Side-chain changes in a nanobody designed against an XkdX family protein

The target was an XkdX family protein from Bacillales: MESDYPVFNASQMLRFVHQDAYLKWIYADLLKKGHDSETALEVLFNGNVLEDSAMTDEYELYAKKGDKH

The starting nanobody, numbered sequentially like the target, was: QVQLQESGGGLVQAGGSLRLSCAASGSISRSYVVGWYRQAPGKQRELVAVILSRFTPYADSVKGRFTISRDNAKNTVYLQMDSLRPEDTAVYYCNAGRVGKPSEQYWGQGTQVTVSS

Co-folded model of the target and the binder:
Amino acid sequence: MESDYPVFNASQMLRFVHQDAYLKWIYADLLKKGHDSETALEVLFNGNVLEDSAMTDEYELYAKKGDKH
Amino acid sequence: QVQLQESGGGLVQAGGSLRLSCAASGSISRSYVVGWYRQAPGKQRELVAVILSRFTPYADSVKGRFTISRDNAKNTVYLQMDSLRPEDTAVYYCNAGRVGKPSEQYWGQGTQVTVSS
């Protein structure tokens, strides 16, 4: 990892969310409440991935070549 | 290792209230998500409420009647159940999972809730 902290990427976050039943359920609820997909993903990223190194490590497993930085 | 203990179940008349507690041994970090599930006889276990940080989604069937909350000082998660109906009758389980590691989950033993008409 080249950065001191994770970088938000919507496609990466979506893959991360879909691998966890709880995050998937929370994401669906945010969509029902009127948030668009990218906003919902960014809210979950900022509230969880940025604040927890264990969650950061798991998030980074879903990075792929070709994702926008 | 986390161990979970549910309490607060019992028999209540329709329209009544119960408060379930899920007490954890050891500290549950903020990265642990806690969910309440229920399972009625002959049915699949279903997720009814989740708490992760400030996010508290509910199943449509309980929205507006159930409230999940967390007391970090007591290392305990609560499920306040109001306006109970006979169809809420089930064994209620709490589950704590580390977000991003679906194979690392901890379950309580369950507490019976019975709502009589």

All structures and outcomes described here are model predictions, not experimental results.

The first variant carried Gly35→Phe in the binder's CDR1, where the glycine had grazed target Tyr22. Per the model, the change probably impaired recognition of the target, and it was dropped. No reliable pose emerged, possibly because a phenyl ring found no room beside Tyr22.

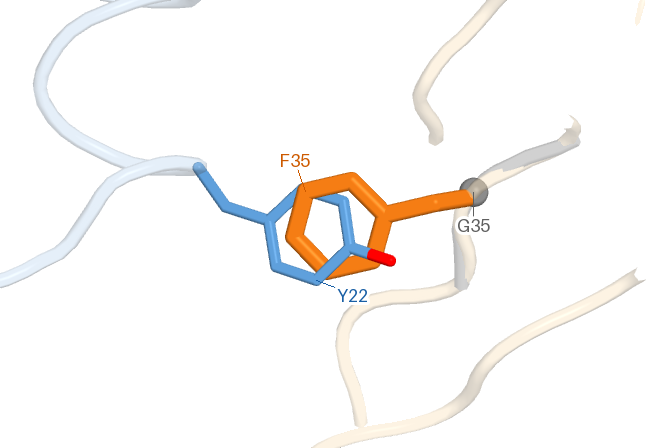
Gly35→Phe laid onto the earlier pose near target Tyr22, with the old residue in gray, the new side chain in orange and the target in blue. These views use one predicted model apiece and draw its polar contacts as dashes; the text counts only contacts that most of the models share.

Arg54→Tyr/Lys101→Leu replaced a CDR2 arginine that brushed target Val43 and a CDR3 lysine that packed against target Glu58 in a salt bridge. The complex was predicted to form less readily, so the starting design remained the running best. The variant could not be placed with confidence. Leucine cannot form a salt bridge, but either change may have been responsible.

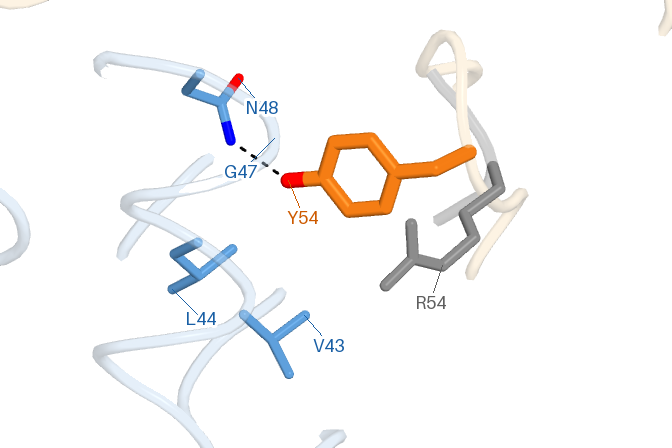
Arg54→Tyr beside target Val43, Leu44, Gly47 and Asn48.

Tyr58→Asn altered a CDR2 residue in marginal contact with target Trp25. The variant was modelled as likely on par with the running best and was not kept. Asparagine touched Trp25 just as lightly, suggesting that the binder's ring had contributed little.

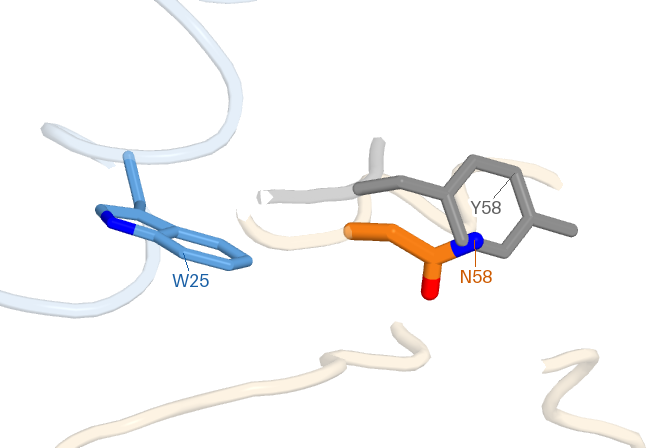
Tyr58→Asn beside target Trp25.

Val33→Tyr/Gly35→Glu/Gly97→Tyr/Arg98→Lys spanned CDR1 and CDR3. Val33 had rested against target Tyr22, both glycines had skirted that ring, and Arg98 had just reached target Asp20. Carrying these changes, the binder was predicted to bind worse than the running best, which stood. No dependable pose was found. Three larger side chains may have crowded Tyr22, although none was tested alone.

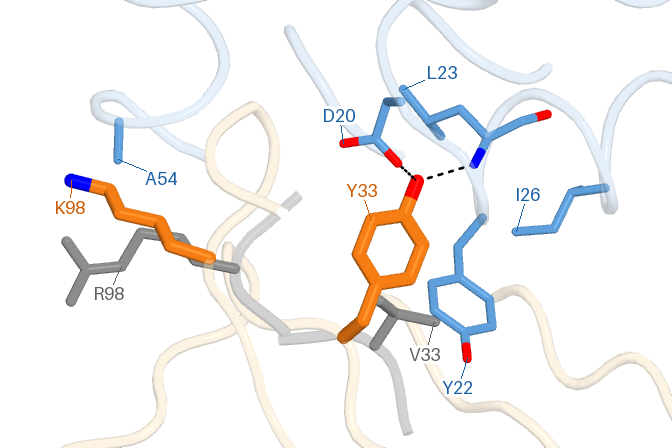
Val33→Tyr/Arg98→Lys with target Asp20, Tyr22, Leu23, Ile26 and Ala54.

The next variant combined Val33→Ala/Arg54→Glu/Gly100→Leu/Ser103→Glu. Val33 had packed against target Tyr22 and Arg54 had brushed target Val43. In CDR3, the Gly100 backbone had hydrogen-bonded to target Asp20, while Ser103 had no steady partner. Per the model, the set probably left recognition intact, and it was not adopted. Ala33 still met Tyr22, and Leu100 kept the backbone bond while packing against target Phe16, Gln19 and Asp20. Neither glutamate engaged the target, binder Val50 lost target Ile26, and binder Lys63 approached the like-charged target Lys32. Gains and losses may have cancelled.

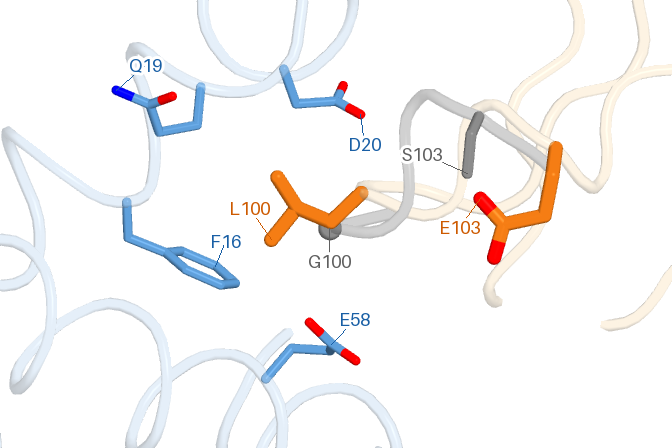
Gly100→Leu/Ser103→Glu with target Phe16, Gln19, Asp20 and Glu58.

Val33→Ala/Val50→Leu/Ser53→Lys/Gly100→Leu repeated the changes facing target Tyr22 and Asp20 and added two in CDR2. There, Val50 had lain against target Tyr22, Trp25 and Ile26, and Ser53 had grazed target Asn48. The complex was predicted to form more readily, and this variant became the running best. Ala33 and Leu50 kept their predecessors' partners, and Lys53 lightly touched target Gly47 and Asn48. Leu100 retained the backbone bond and covered target Phe16, Gln19, Asp20 and Glu58, although binder framework residues Tyr37 and Leu47 lost contact with Tyr22. The added nonpolar packing plausibly helped, but this variant isolated no single change.

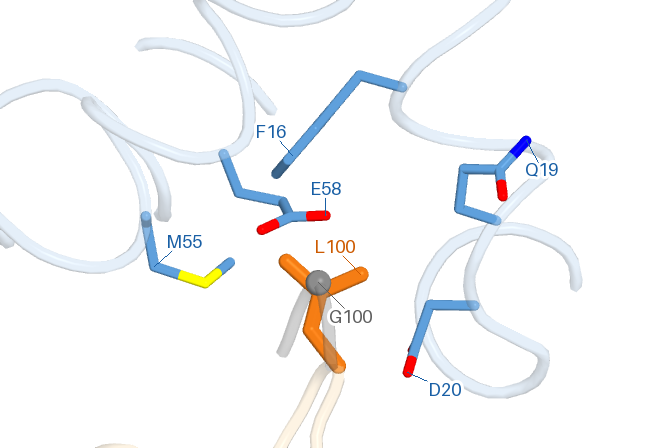
Gly100→Leu among target Phe16, Gln19, Asp20, Met55 and Glu58.

Gly97→Arg replaced the CDR3 glycine at the edge of target Tyr22. The variant was modelled as likely a far better binder than the running best and took its place. Arg97 formed a salt bridge with target Asp20 and packed against Tyr22. Binder Tyr37 regained its hydrogen bond to Tyr22 and Leu47 its packing there, while Leu100 stopped packing against Asp20. Arginine probably suited the site because its long chain could lie along the ring while its positive tip reached the carboxylate.

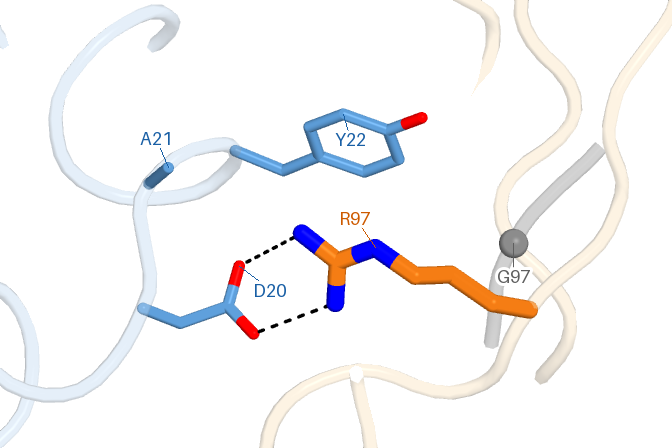
Gly97→Arg with target Asp20, Ala21 and Tyr22.

Leu50→Val/Arg54→Gly/Arg97→Gly/Lys101→Arg followed. Leu50 had contacted target Tyr22, Trp25 and Ile26, and Arg97 had held target Asp20 and Tyr22. Arg54 had only skimmed target Val43, Asn46 and Gly47, and Lys101 by then merely grazed Asp20. With these changes, the binder was predicted to bind far worse than the running best, and they were discarded. Val50 missed Ile26, Gly54 had no steady contact, and Gly97 lost the salt bridge and most contact with Tyr22. New interactions, including a salt bridge from Arg101 to target Glu58, did not compensate. Given the preceding variant, removing Arg97 was probably a major cause.

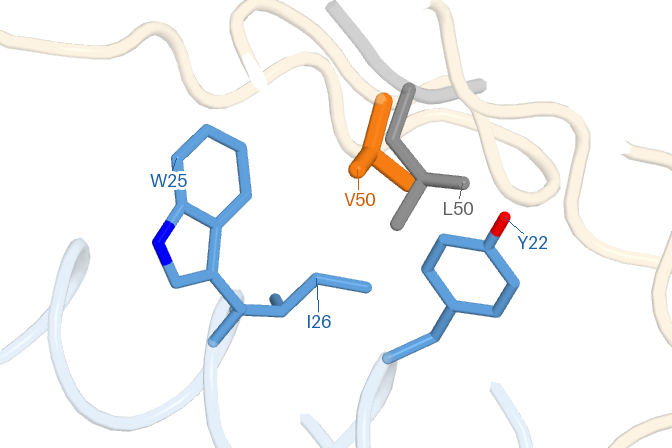
Leu50→Val facing target Tyr22, Trp25 and Ile26.

Ala33→Val/Leu50→Val/Lys53→Ser/Arg54→Thr altered two residues packed against target Tyr22, the peripheral Arg54, and Lys53, which now formed a salt bridge with target Asp52. Per the model, the combination probably impaired recognition severely, and the running best stood. Val33 still met Tyr22, but Val50 lost target Ile26, and neither Ser53 nor Thr54 held a contact. A salt bridge between binder Lys63 and target Asp29 also disappeared. The lost charge pairs may explain part of the decline.

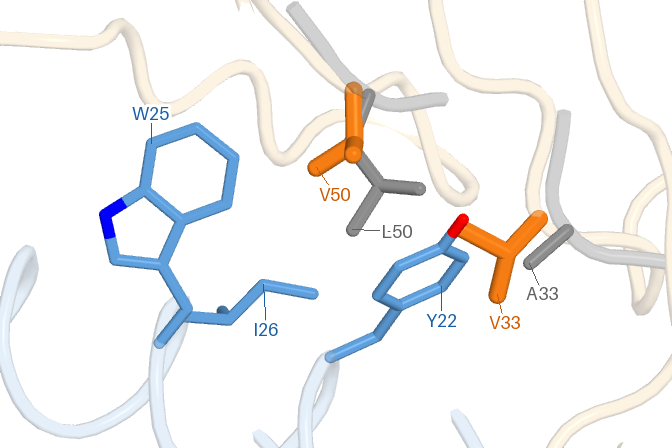
Leu50→Val/Ala33→Val with target Tyr22, Trp25 and Ile26.

Lys101→Arg/Ser103→Glu changed a lysine that grazed target Asp20 and a serine with no stable partner. The complex was expected to form about as readily as before, and the pair was not retained. Arg101 likewise grazed Asp20 and Glu103 stayed unengaged, consistent with both lying outside the core of the interface.

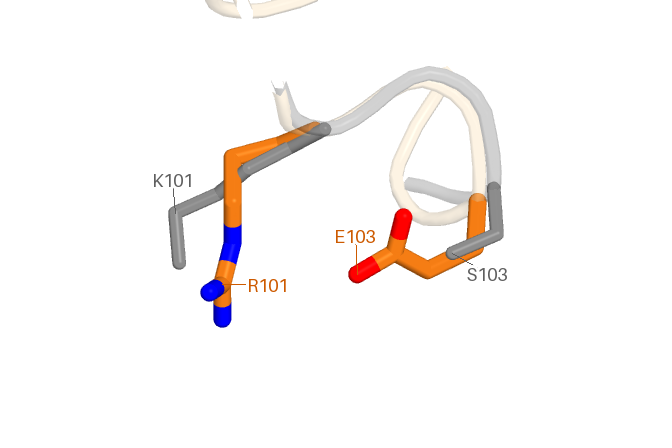
Lys101→Arg/Ser103→Glu, with no target residue close enough to be drawn.

Ser31→Lys/Lys53→His/Phe55→Val/Val99→Arg involved all three CDRs. Ser31 had lightly touched target Asp52, the salt-bridge partner of Lys53. Phe55 had packed against target Ile26, Val43, Leu44 and Gly47, and Val99 against target Asp20, Leu23 and Met55. The variant was modelled as likely a far poorer binder than the running best and was rejected. Without a trustworthy pose the cause remained uncertain, but shrinking one hydrophobic contact, putting a charge into another and weakening a charge pair could each have contributed.

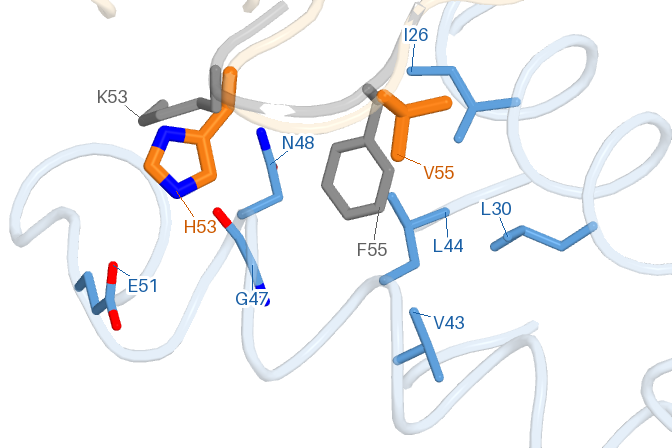
Phe55→Val/Lys53→His laid onto the earlier pose, with target Ile26, Leu30, Val43, Leu44, Gly47, Asn48 and Glu51.

Leu100→Gly changed the residue lying against target Phe16, Gln19 and Glu58. Carrying it, the binder was predicted to bind far worse than the running best, so leucine stayed. Glycine preserved the backbone hydrogen bond to target Asp20 but none of the packing, and binder Lys63 lost target Asp29. This single change indicated that the leucine side chain mattered in this design, probably by burying target surface around Phe16.

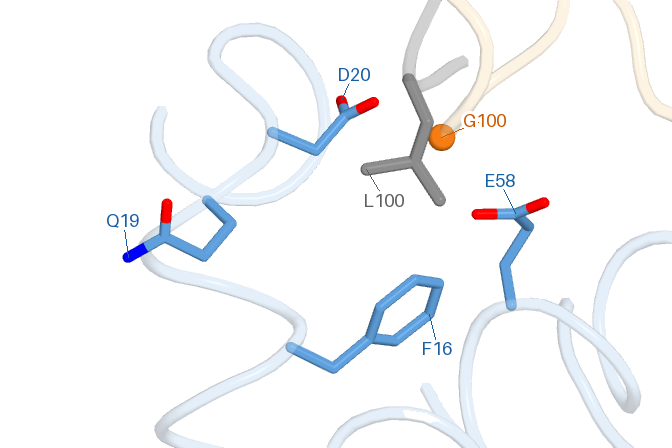
Leu100→Gly with target Phe16, Gln19, Asp20 and Glu58.

Ser29→Gly/Leu50→Val altered a CDR1 serine without steady target contact and the leucine against target Tyr22, Trp25 and Ile26. Per the model, the pair probably impaired recognition greatly, and it was not kept. Gly29 remained unengaged and Val50 lost Ile26, although binder Lys101 gained a salt bridge to target Glu58 and packing was added elsewhere on Tyr22 and Trp25. The lost contact or a more flexible CDR1 could have been responsible.

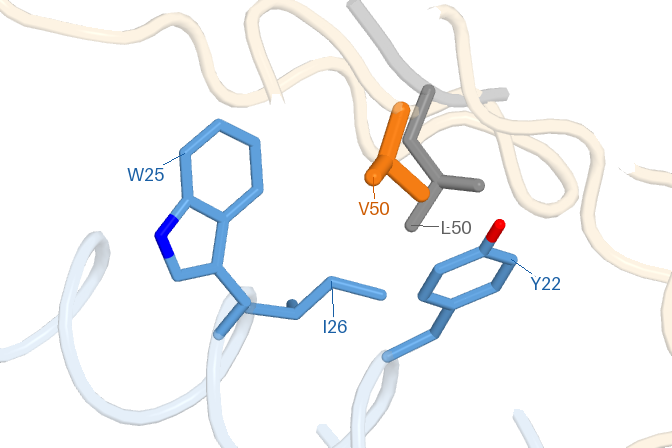
Leu50→Val beside target Tyr22, Trp25 and Ile26.

Val99→Phe enlarged the CDR3 residue seated against target Asp20, Leu23 and Met55. The complex was predicted to form far less readily, and valine was retained. Phenylalanine touched the same residues, so the contacts did not explain the result. The ring may have been too large to fit without strain.

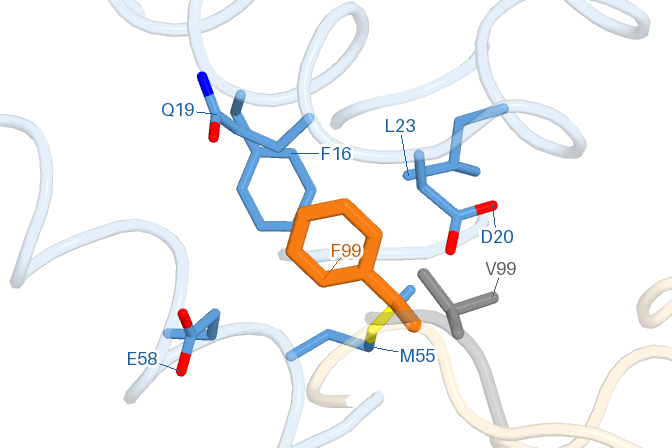
Val99→Phe among target Phe16, Gln19, Asp20, Leu23, Met55 and Glu58.

Ile28→Leu/Ser103→Glu changed CDR1 and CDR3 residues that had no lasting contact with the target. The variant was modelled as likely comparable to the running best, which stayed in place. Neither new side chain engaged the target, which probably accounted for the tolerance.

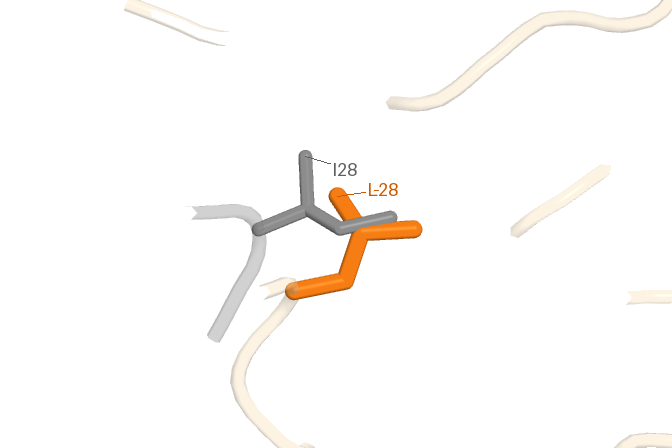
Ile28→Leu, with no target residue near enough to be shown.

Val34→Thr/Leu50→Val altered a CDR1 valine with no steady target partner and, again, the leucine against target Tyr22, Trp25 and Ile26. Carrying both changes, the binder was predicted to bind better than the running best and replaced it. Thr34 made no steady contact, and Val50 again lost Ile26. Elsewhere, binder Lys53 gained a hydrogen bond to target Asn48 and Leu100 reached target Met55, while binder Pro57 lost target Asp29 and Asn95 lost its hydrogen bond to Tyr22. Because Leu50→Val had otherwise appeared in much poorer variants, Thr34 may have helped indirectly by adjusting the loops, but it was never tested alone.

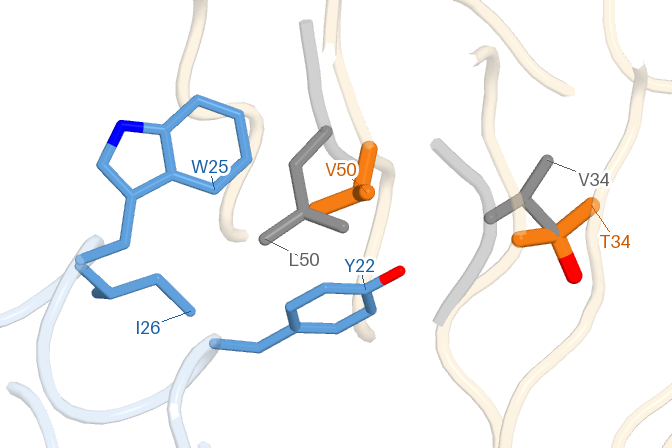
Leu50→Val/Val34→Thr with target Tyr22, Trp25 and Ile26.

This variant was the best overall and differed from the start by Val33→Ala/Val34→Thr/Ser53→Lys/Gly97→Arg/Gly100→Leu. It was predicted to bind far better than the starting design, with moderate confidence in the modelled interface.

Its sequence was: QVQLQESGGGLVQAGGSLRLSCAASGSISRSYATGWYRQAPGKQRELVAVILKRFTPYADSVKGRFTISRDNAKNTVYLQMDSLRPEDTAVYYCNARRVLKPSEQYWGQGTQVTVSS

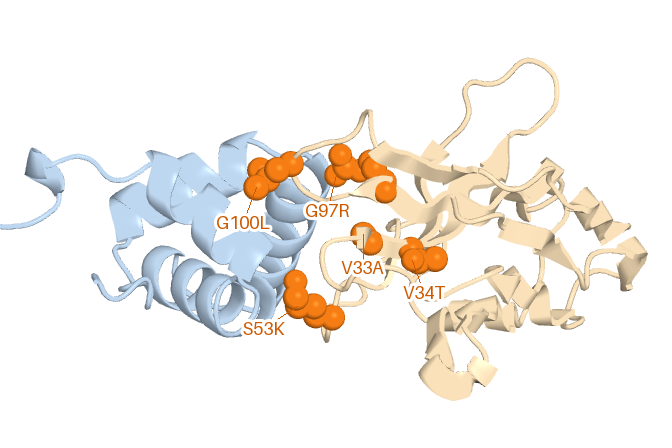
The final complex, with the target in pale blue, the binder in pale orange and the side chains that differ from the start as orange spheres.

The predictions favored a binder whose CDR3 closely fitted the surface around target Asp20 and Tyr22. Single changes supported arginine at binder position 97 to engage both residues, a compact valine at 99 against target Leu23 and Met55, and leucine at 100 over target Phe16 and Gln19. Combined changes gave weaker support to lysine at 53, facing target Asn48 and Asp52, and phenylalanine at 55 on the hydrophobic patch of target Ile26, Val43 and Leu44. Binder Ala33, Tyr37, Leu47, Val50 and Pro57 lined target Tyr22, Trp25 and Ile26, with valine or leucine serving at 50 depending on the accompanying changes. Binder framework residues Asp60 and Lys63 paired with target Lys32 and Asp29, respectively. The predictions disfavored bulk at binder position 35, an aromatic ring at 99 and glycine at 97 or 100, and were largely indifferent to the changes tried at 28, 58 and 103.